Side-chain changes in a minibinder against ribosome hibernation promoting factor

Our target is ribosome hibernation promoting factor from Piscirickettsia.

Target sequence: MQVTVTGHHIPLSHSLRNFTKQKLGKLSQHSEEILHADVVLTHQSGRNKAEVKVAIPGHNLVSHANGRDMYHILSLAISKVTKQLVKVKEKRTTRRTQAHTITTEDSEQS

Starting binder: QNYLSKEEAEKLAKEIRKDVKQNLLMQGADEKIVDDFLDKMFKKYGKIRDEDELYSVGGKAYKAYEKYLKEIEEANQ

Modelled complex:
């Protein structure tokens, strides 16, 4: 999995990059379907915004968080996208079972 | 578990402190007050060797700073 971390109007230290990559790397340990993850940390008008995009086959998952604490908002945004990833995997498991059944019956009758 | 050597933990704590300071200054905080706060806060965490615990300190720093400001403001009244 490729991880890109970009800062807009905020310097990115080695520790901040490493923290982000480690947190996102845990997602890659649980899913081999992640194509890439892109993180943008932006500072504007005394506030920070973290945006996290995770690409998987058929889906682009996006989350964001705003606040004053860089480490906190990164953790929050990553947690949000993690929940989305879990939901997509649950739907794929259910849809795979339903699609297997549907393909056998409904595709032939349509 | 990310157990760090003493040197690795000190280096990481120093980098996290730098990140927190820079973020607070960009938000308009007074550098002298920030330095005093960070000296006190990070002195307590000099023995932490767990990488995740160190990052957790960084994620709590702003709330701790706001509490510190309130304490100073009340003491000056």

Every structure and binding outcome here is a computed prediction, not a measurement.

1. Carrying Q27M, G58A and E73K, the binder is predicted to bind worse than the starting design, our first template. Binder Gln27, in helix 1, packs against target Gly46 and Arg68 and hydrogen-bonds to the Arg68 backbone, a bond methionine probably cannot replace. The other positions contribute little contact, but the variant has no reliable placement, so the cause stays uncertain.

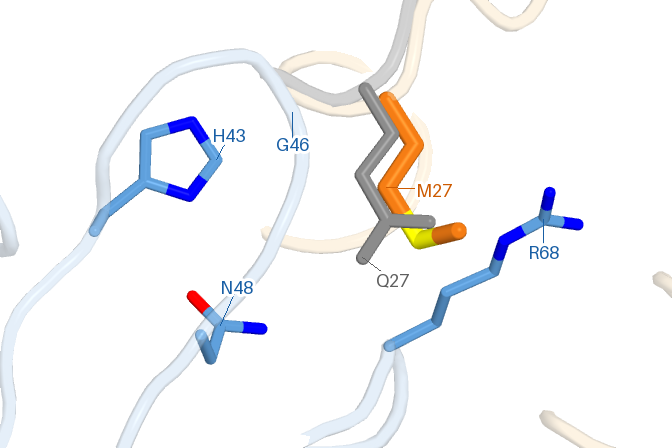
Q27M overlaid on the template's pose near target Gly46 and Arg68, with the old side chain gray, the new one orange and target residues blue. Here and below, any dashes link polar atoms that lie close in one sampled model; the text goes by what most predictions agree on, which may be fewer bonds.

2. In this variant, L12I and Y62E render the binder less sticky in the prediction, and its docking is uncertain. Binder Leu12 only grazes the target, whereas Tyr62, in helix 3, packs and hydrogen-bonds against target Arg68 and Asp69. Glutamate gives up the ring and may be repelled by Asp69.

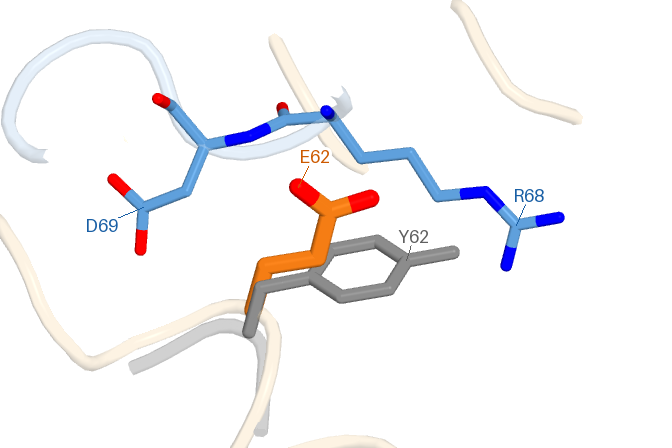
Y62E overlaid on the template's pose beside target Arg68 and Asp69.

3. Incorporating I16L, G58A and A61G is expected to boost affinity greatly. Binder positions 16 and 58 previously just brushed target Tyr71; now leucine and alanine pack against it, plausibly burying more of the ring. Gly61, like the alanine before it, lightly touches target Asp69. Elsewhere, binder Gln27 gains a hydrogen bond to Arg68, while Asn23 and Tyr62 lose packing on target Met70 and Asp69, respectively. The changes share the credit, and this becomes the template.

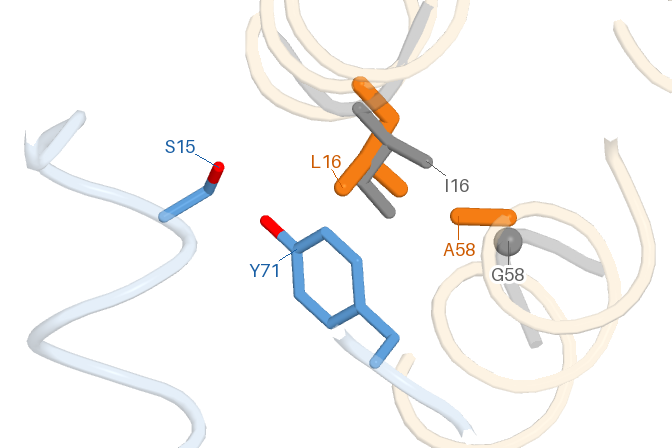
I16L and G58A with target Ser15 and Tyr71.

4. Carrying L16N, N23F and E51V, the binder is predicted to bind far worse, with no dependable pose. Asparagine puts a polar group where leucine covered target Tyr71. Phenylalanine cannot make binder Asn23's hydrogen bonds to target Asn48 and the Arg68 backbone, nor can valine make Glu51's to target Gln22.

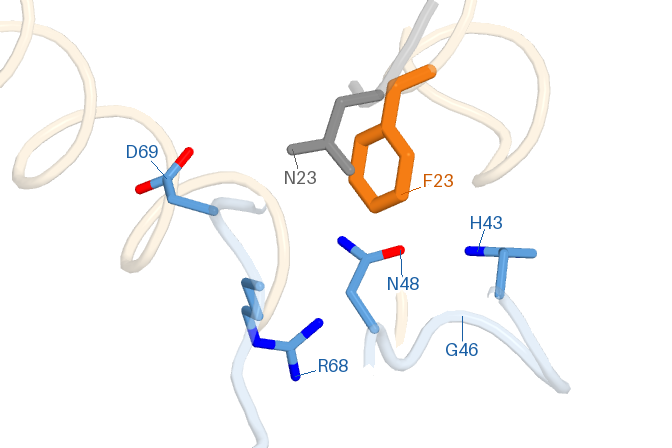
N23F overlaid on the template's pose near target Asn48 and Arg68.

5. Together, L16E and K60E render the modelled binder much less sticky and leave its placement unresolved. Glutamate at 16 brings a charge to what was nonpolar packing on target Tyr71. At 60, a negative charge replaces a lysine that skims target Asp69. Either could be costly.

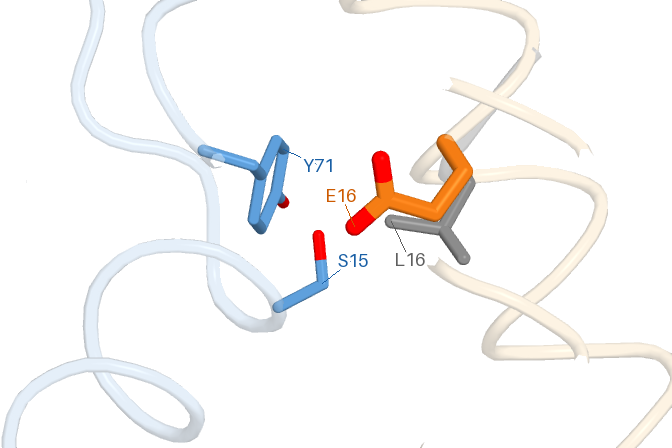
L16E overlaid on the template's pose beside target Ser15 and Tyr71.

6. Incorporating N23R, Y55F and K60H is expected to reduce affinity sharply, and no convincing pose emerges. Phenylalanine keeps the ring that binder Tyr55 lays against target Phe19 and Tyr71, and position 60 makes little contact. We might therefore suspect the long arginine, which replaces Asn23's compact hydrogen-bonding amide and could repel target Arg68.

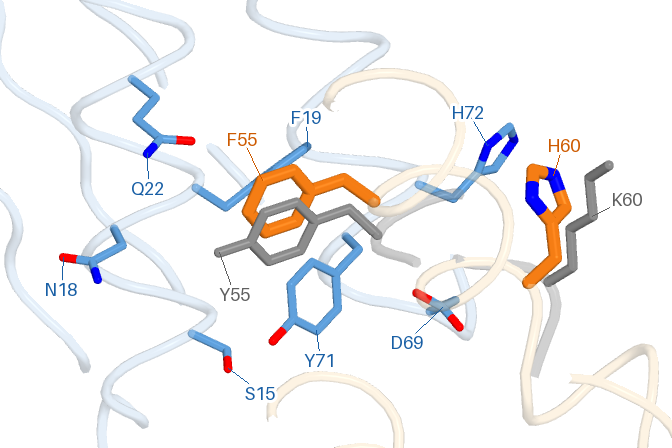
Y55F and K60H with target Phe19, Asp69 and Tyr71.

7. Carrying D19T and Y55L, the binder is predicted to bind far worse, without settling on the target. Binder Asp19, in helix 1, hydrogen-bonds to target Ser13 and Tyr71 and packs on the latter. Threonine may lack the reach and charge for this, while leucine at 55 removes an aromatic partner for target Phe19 and Tyr71.

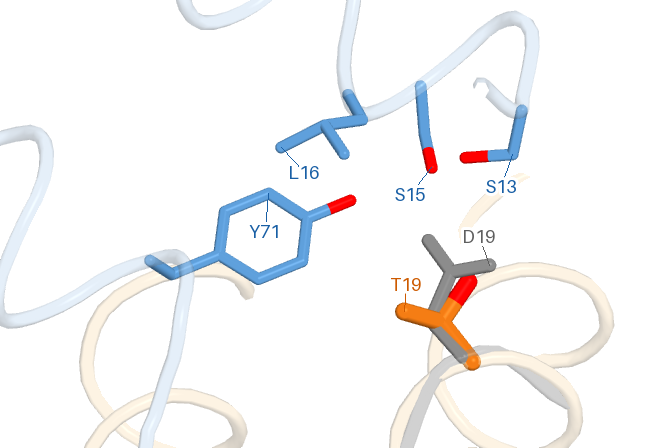
D19T overlaid on the template's pose near target Ser13 and Tyr71.

8. The pair E51H and Y55V renders the binder less sticky in the prediction. Histidine retains the hydrogen bond to target Gln22, and valine still packs on target Phe19 and Tyr71, but binder Ala58 loses its packing on Tyr71. The smaller side chain at 55 may support this cluster less well.

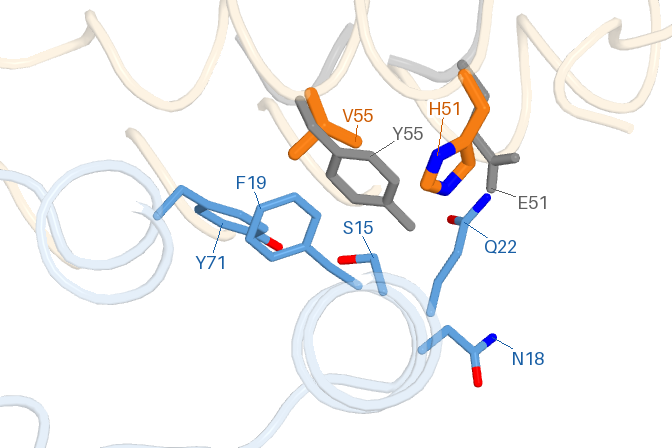
Y55V and E51H with target Phe19, Gln22 and Tyr71.

9. Incorporating Q27Y and Y55S is expected to reduce affinity greatly, and the docking is unreliable. A bulky tyrosine may not fit where binder Gln27 meets target Gly46 and hydrogen-bonds to Arg68. Serine at 55 offers little surface to target Phe19 and Tyr71.

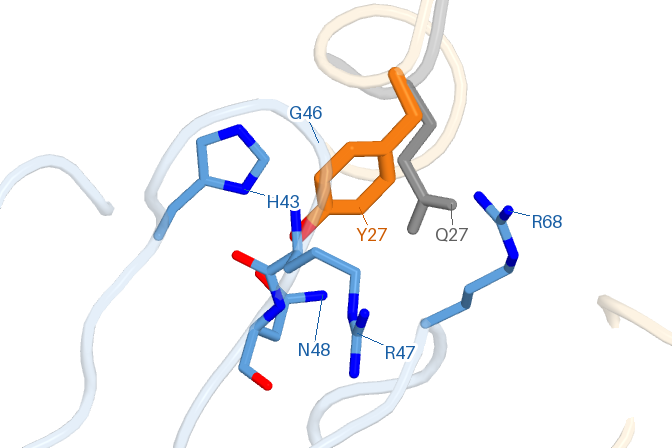
Q27Y overlaid on the template's pose near target Gly46 and Arg68.

10. Carrying L12V, D19N and G59Q, the binder is predicted to bind far worse, with no trustworthy placement. Binder Leu12 is marginal to the interface. Asparagine keeps Asp19's size but loses the charge that may strengthen its bonds to target Ser13 and Tyr71. Glutamine could also crowd the spot where Gly59 approaches target Asp69, Tyr71 and His72.

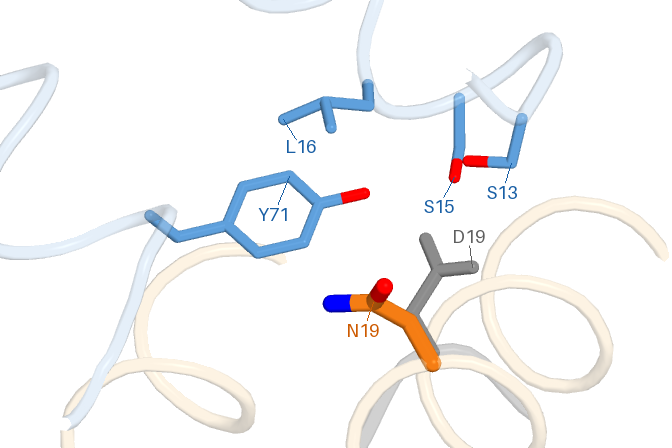
D19N overlaid on the template's pose near target Ser13 and Tyr71.

11. In this variant, L16D and Y62W render the modelled binder much less sticky, its pose uncertain. Again a polar residue replaces the leucine on target Tyr71. Tryptophan may also be too large where binder Tyr62 packs on target Arg68 and its backbone hydrogen-bonds to Asp69.

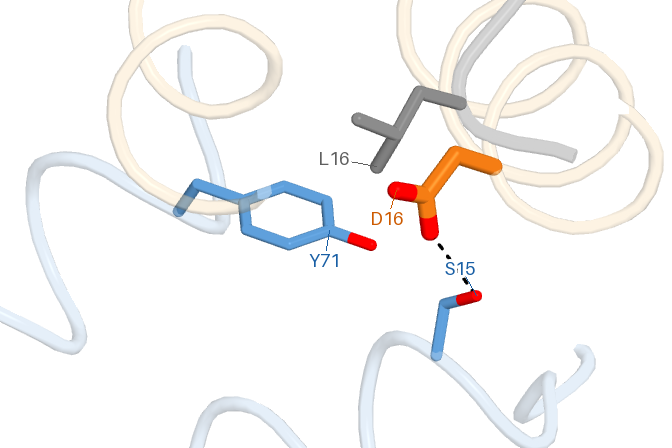
L16D with target Ser15 and Tyr71.

12. Incorporating N23H and G61M is expected to reduce affinity steeply, leaving no clear binding mode. Histidine can form hydrogen bonds, but perhaps not with the geometry binder Asn23 uses for target Asn48 and the Arg68 backbone. Methionine adds bulk where glycine sits near target Asp69.

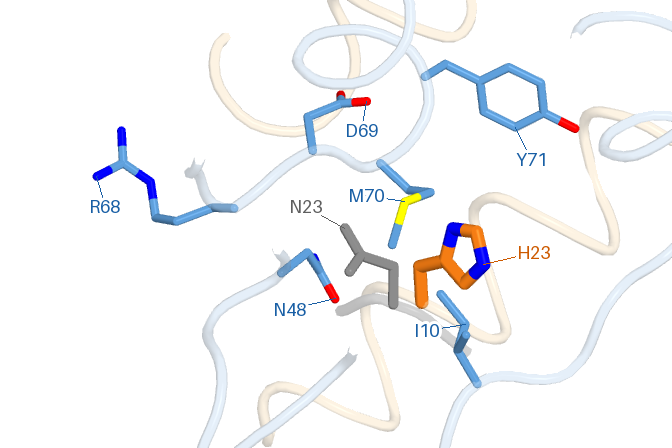
N23H with target Asn48, Arg68 and Met70.

13. Carrying D19M and K63R, the binder is predicted to bind far worse, and its position is again in doubt. The swap at 63 preserves the charge and involves only a glancing contact with target Asp69. The likelier cause is methionine, which cannot reproduce Asp19's hydrogen bonds to target Ser13 and Tyr71.

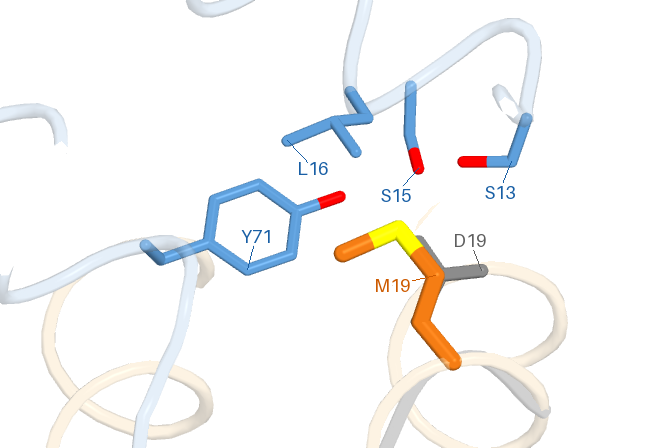
D19M overlaid on the template's pose near target Ser13 and Tyr71.

14. Together, E15D and E51K render the binder stickier in the prediction. Binder position 15 only grazes target Ser15, before and after. Lysine at 51 gives up the hydrogen bond to target Gln22, and neighboring binder Asp52 takes it over. That exchange does not obviously explain the gain. This is the new template.

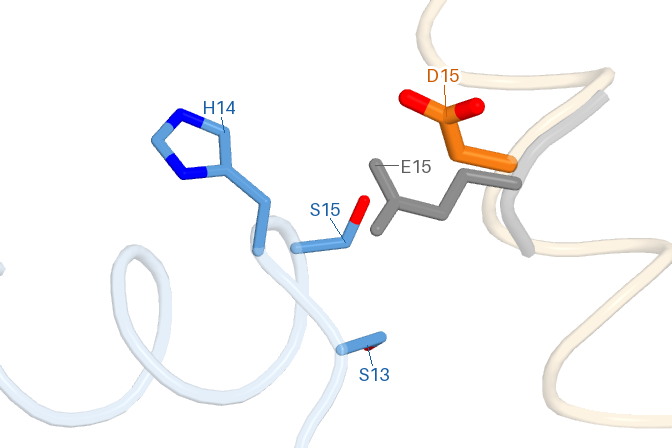
E15D with target Ser13, His14 and Ser15.

15. Incorporating Q22T and I33L is expected to boost affinity. Threonine at binder position 22 packs on target Pro11, as glutamine did, and position 33, in helix 2, stays without lasting target contact. The contacts leave the improvement unexplained, and both changes pass into the template.

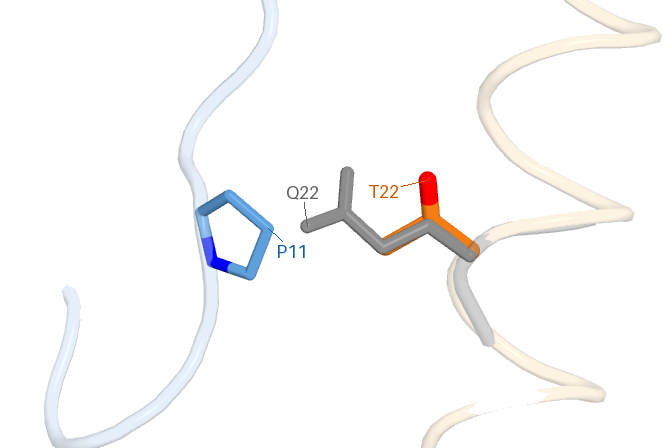
Q22T beside target Pro11.

16. Carrying M26L and G59H, the binder is predicted to bind far worse. Leucine packs on target His43, as methionine did. Histidine turns glycine's light touch into packing on target Tyr71 and His72, plus a hydrogen bond to Ser75. These added contacts do not account for the loss; crowding at 59 or a poorer fit at 26 may outweigh them.

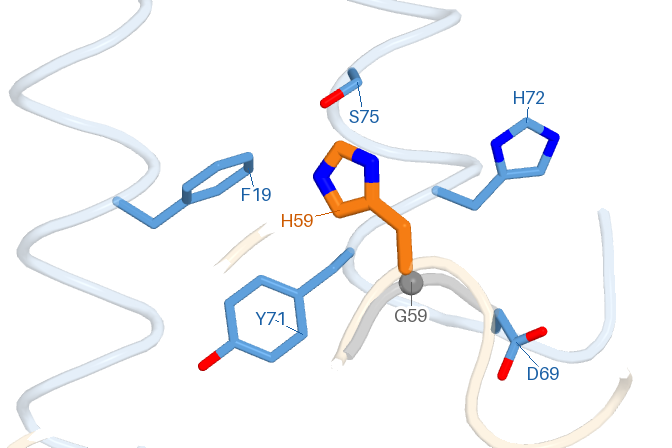
G59H with target Tyr71, His72 and Ser75.

The best design is variant 15, which carries E15D, I16L, Q22T, I33L, E51K, G58A and A61G. It is predicted to bind far better than the starting design, with a confidently modelled interface.

Final binder: QNYLSKEEAEKLAKDLRKDVKTNLLMQGADEKLVDDFLDKMFKKYGKIRDKDELYSVAGKGYKAYEKYLKEIEEANQ

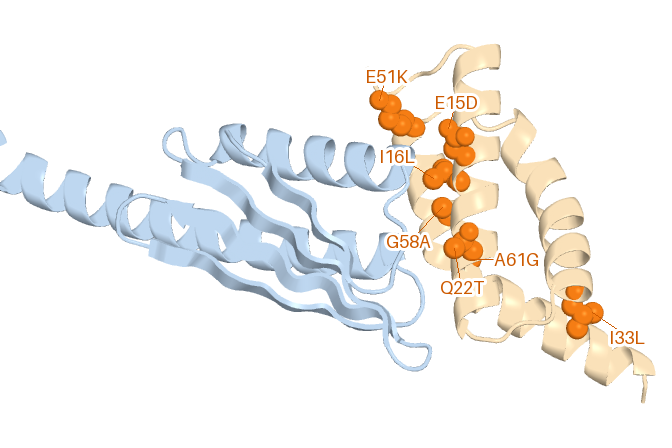
The final complex, with the target pale blue, the binder pale orange and side chains that differ from the start as orange spheres.

So what does this target want? The predictions favor nonpolar cover around its Tyr71: leucine at binder position 16, a small alanine at 58, and tyrosine at 55, which also reaches target Phe19. They favor specific polar partners alongside: binder Asp19 for target Ser13 and Tyr71, and the amides of Asn23 and Gln27 for target Asn48 and Arg68. Binder Tyr62 packs on Arg68, the backbone at 61 and 62 hydrogen-bonds to target Asp69, and Thr22 and Met26 rest on target Pro11 and His43.

The predictions disfavor polar or charged residues at 16, replacing Asp19, shrinking Tyr55, swapping Tyr62 for an acid or a larger ring, and bulky side chains at 23, 27, 59 or 61. Since every variant combines changes, these preferences remain inferences.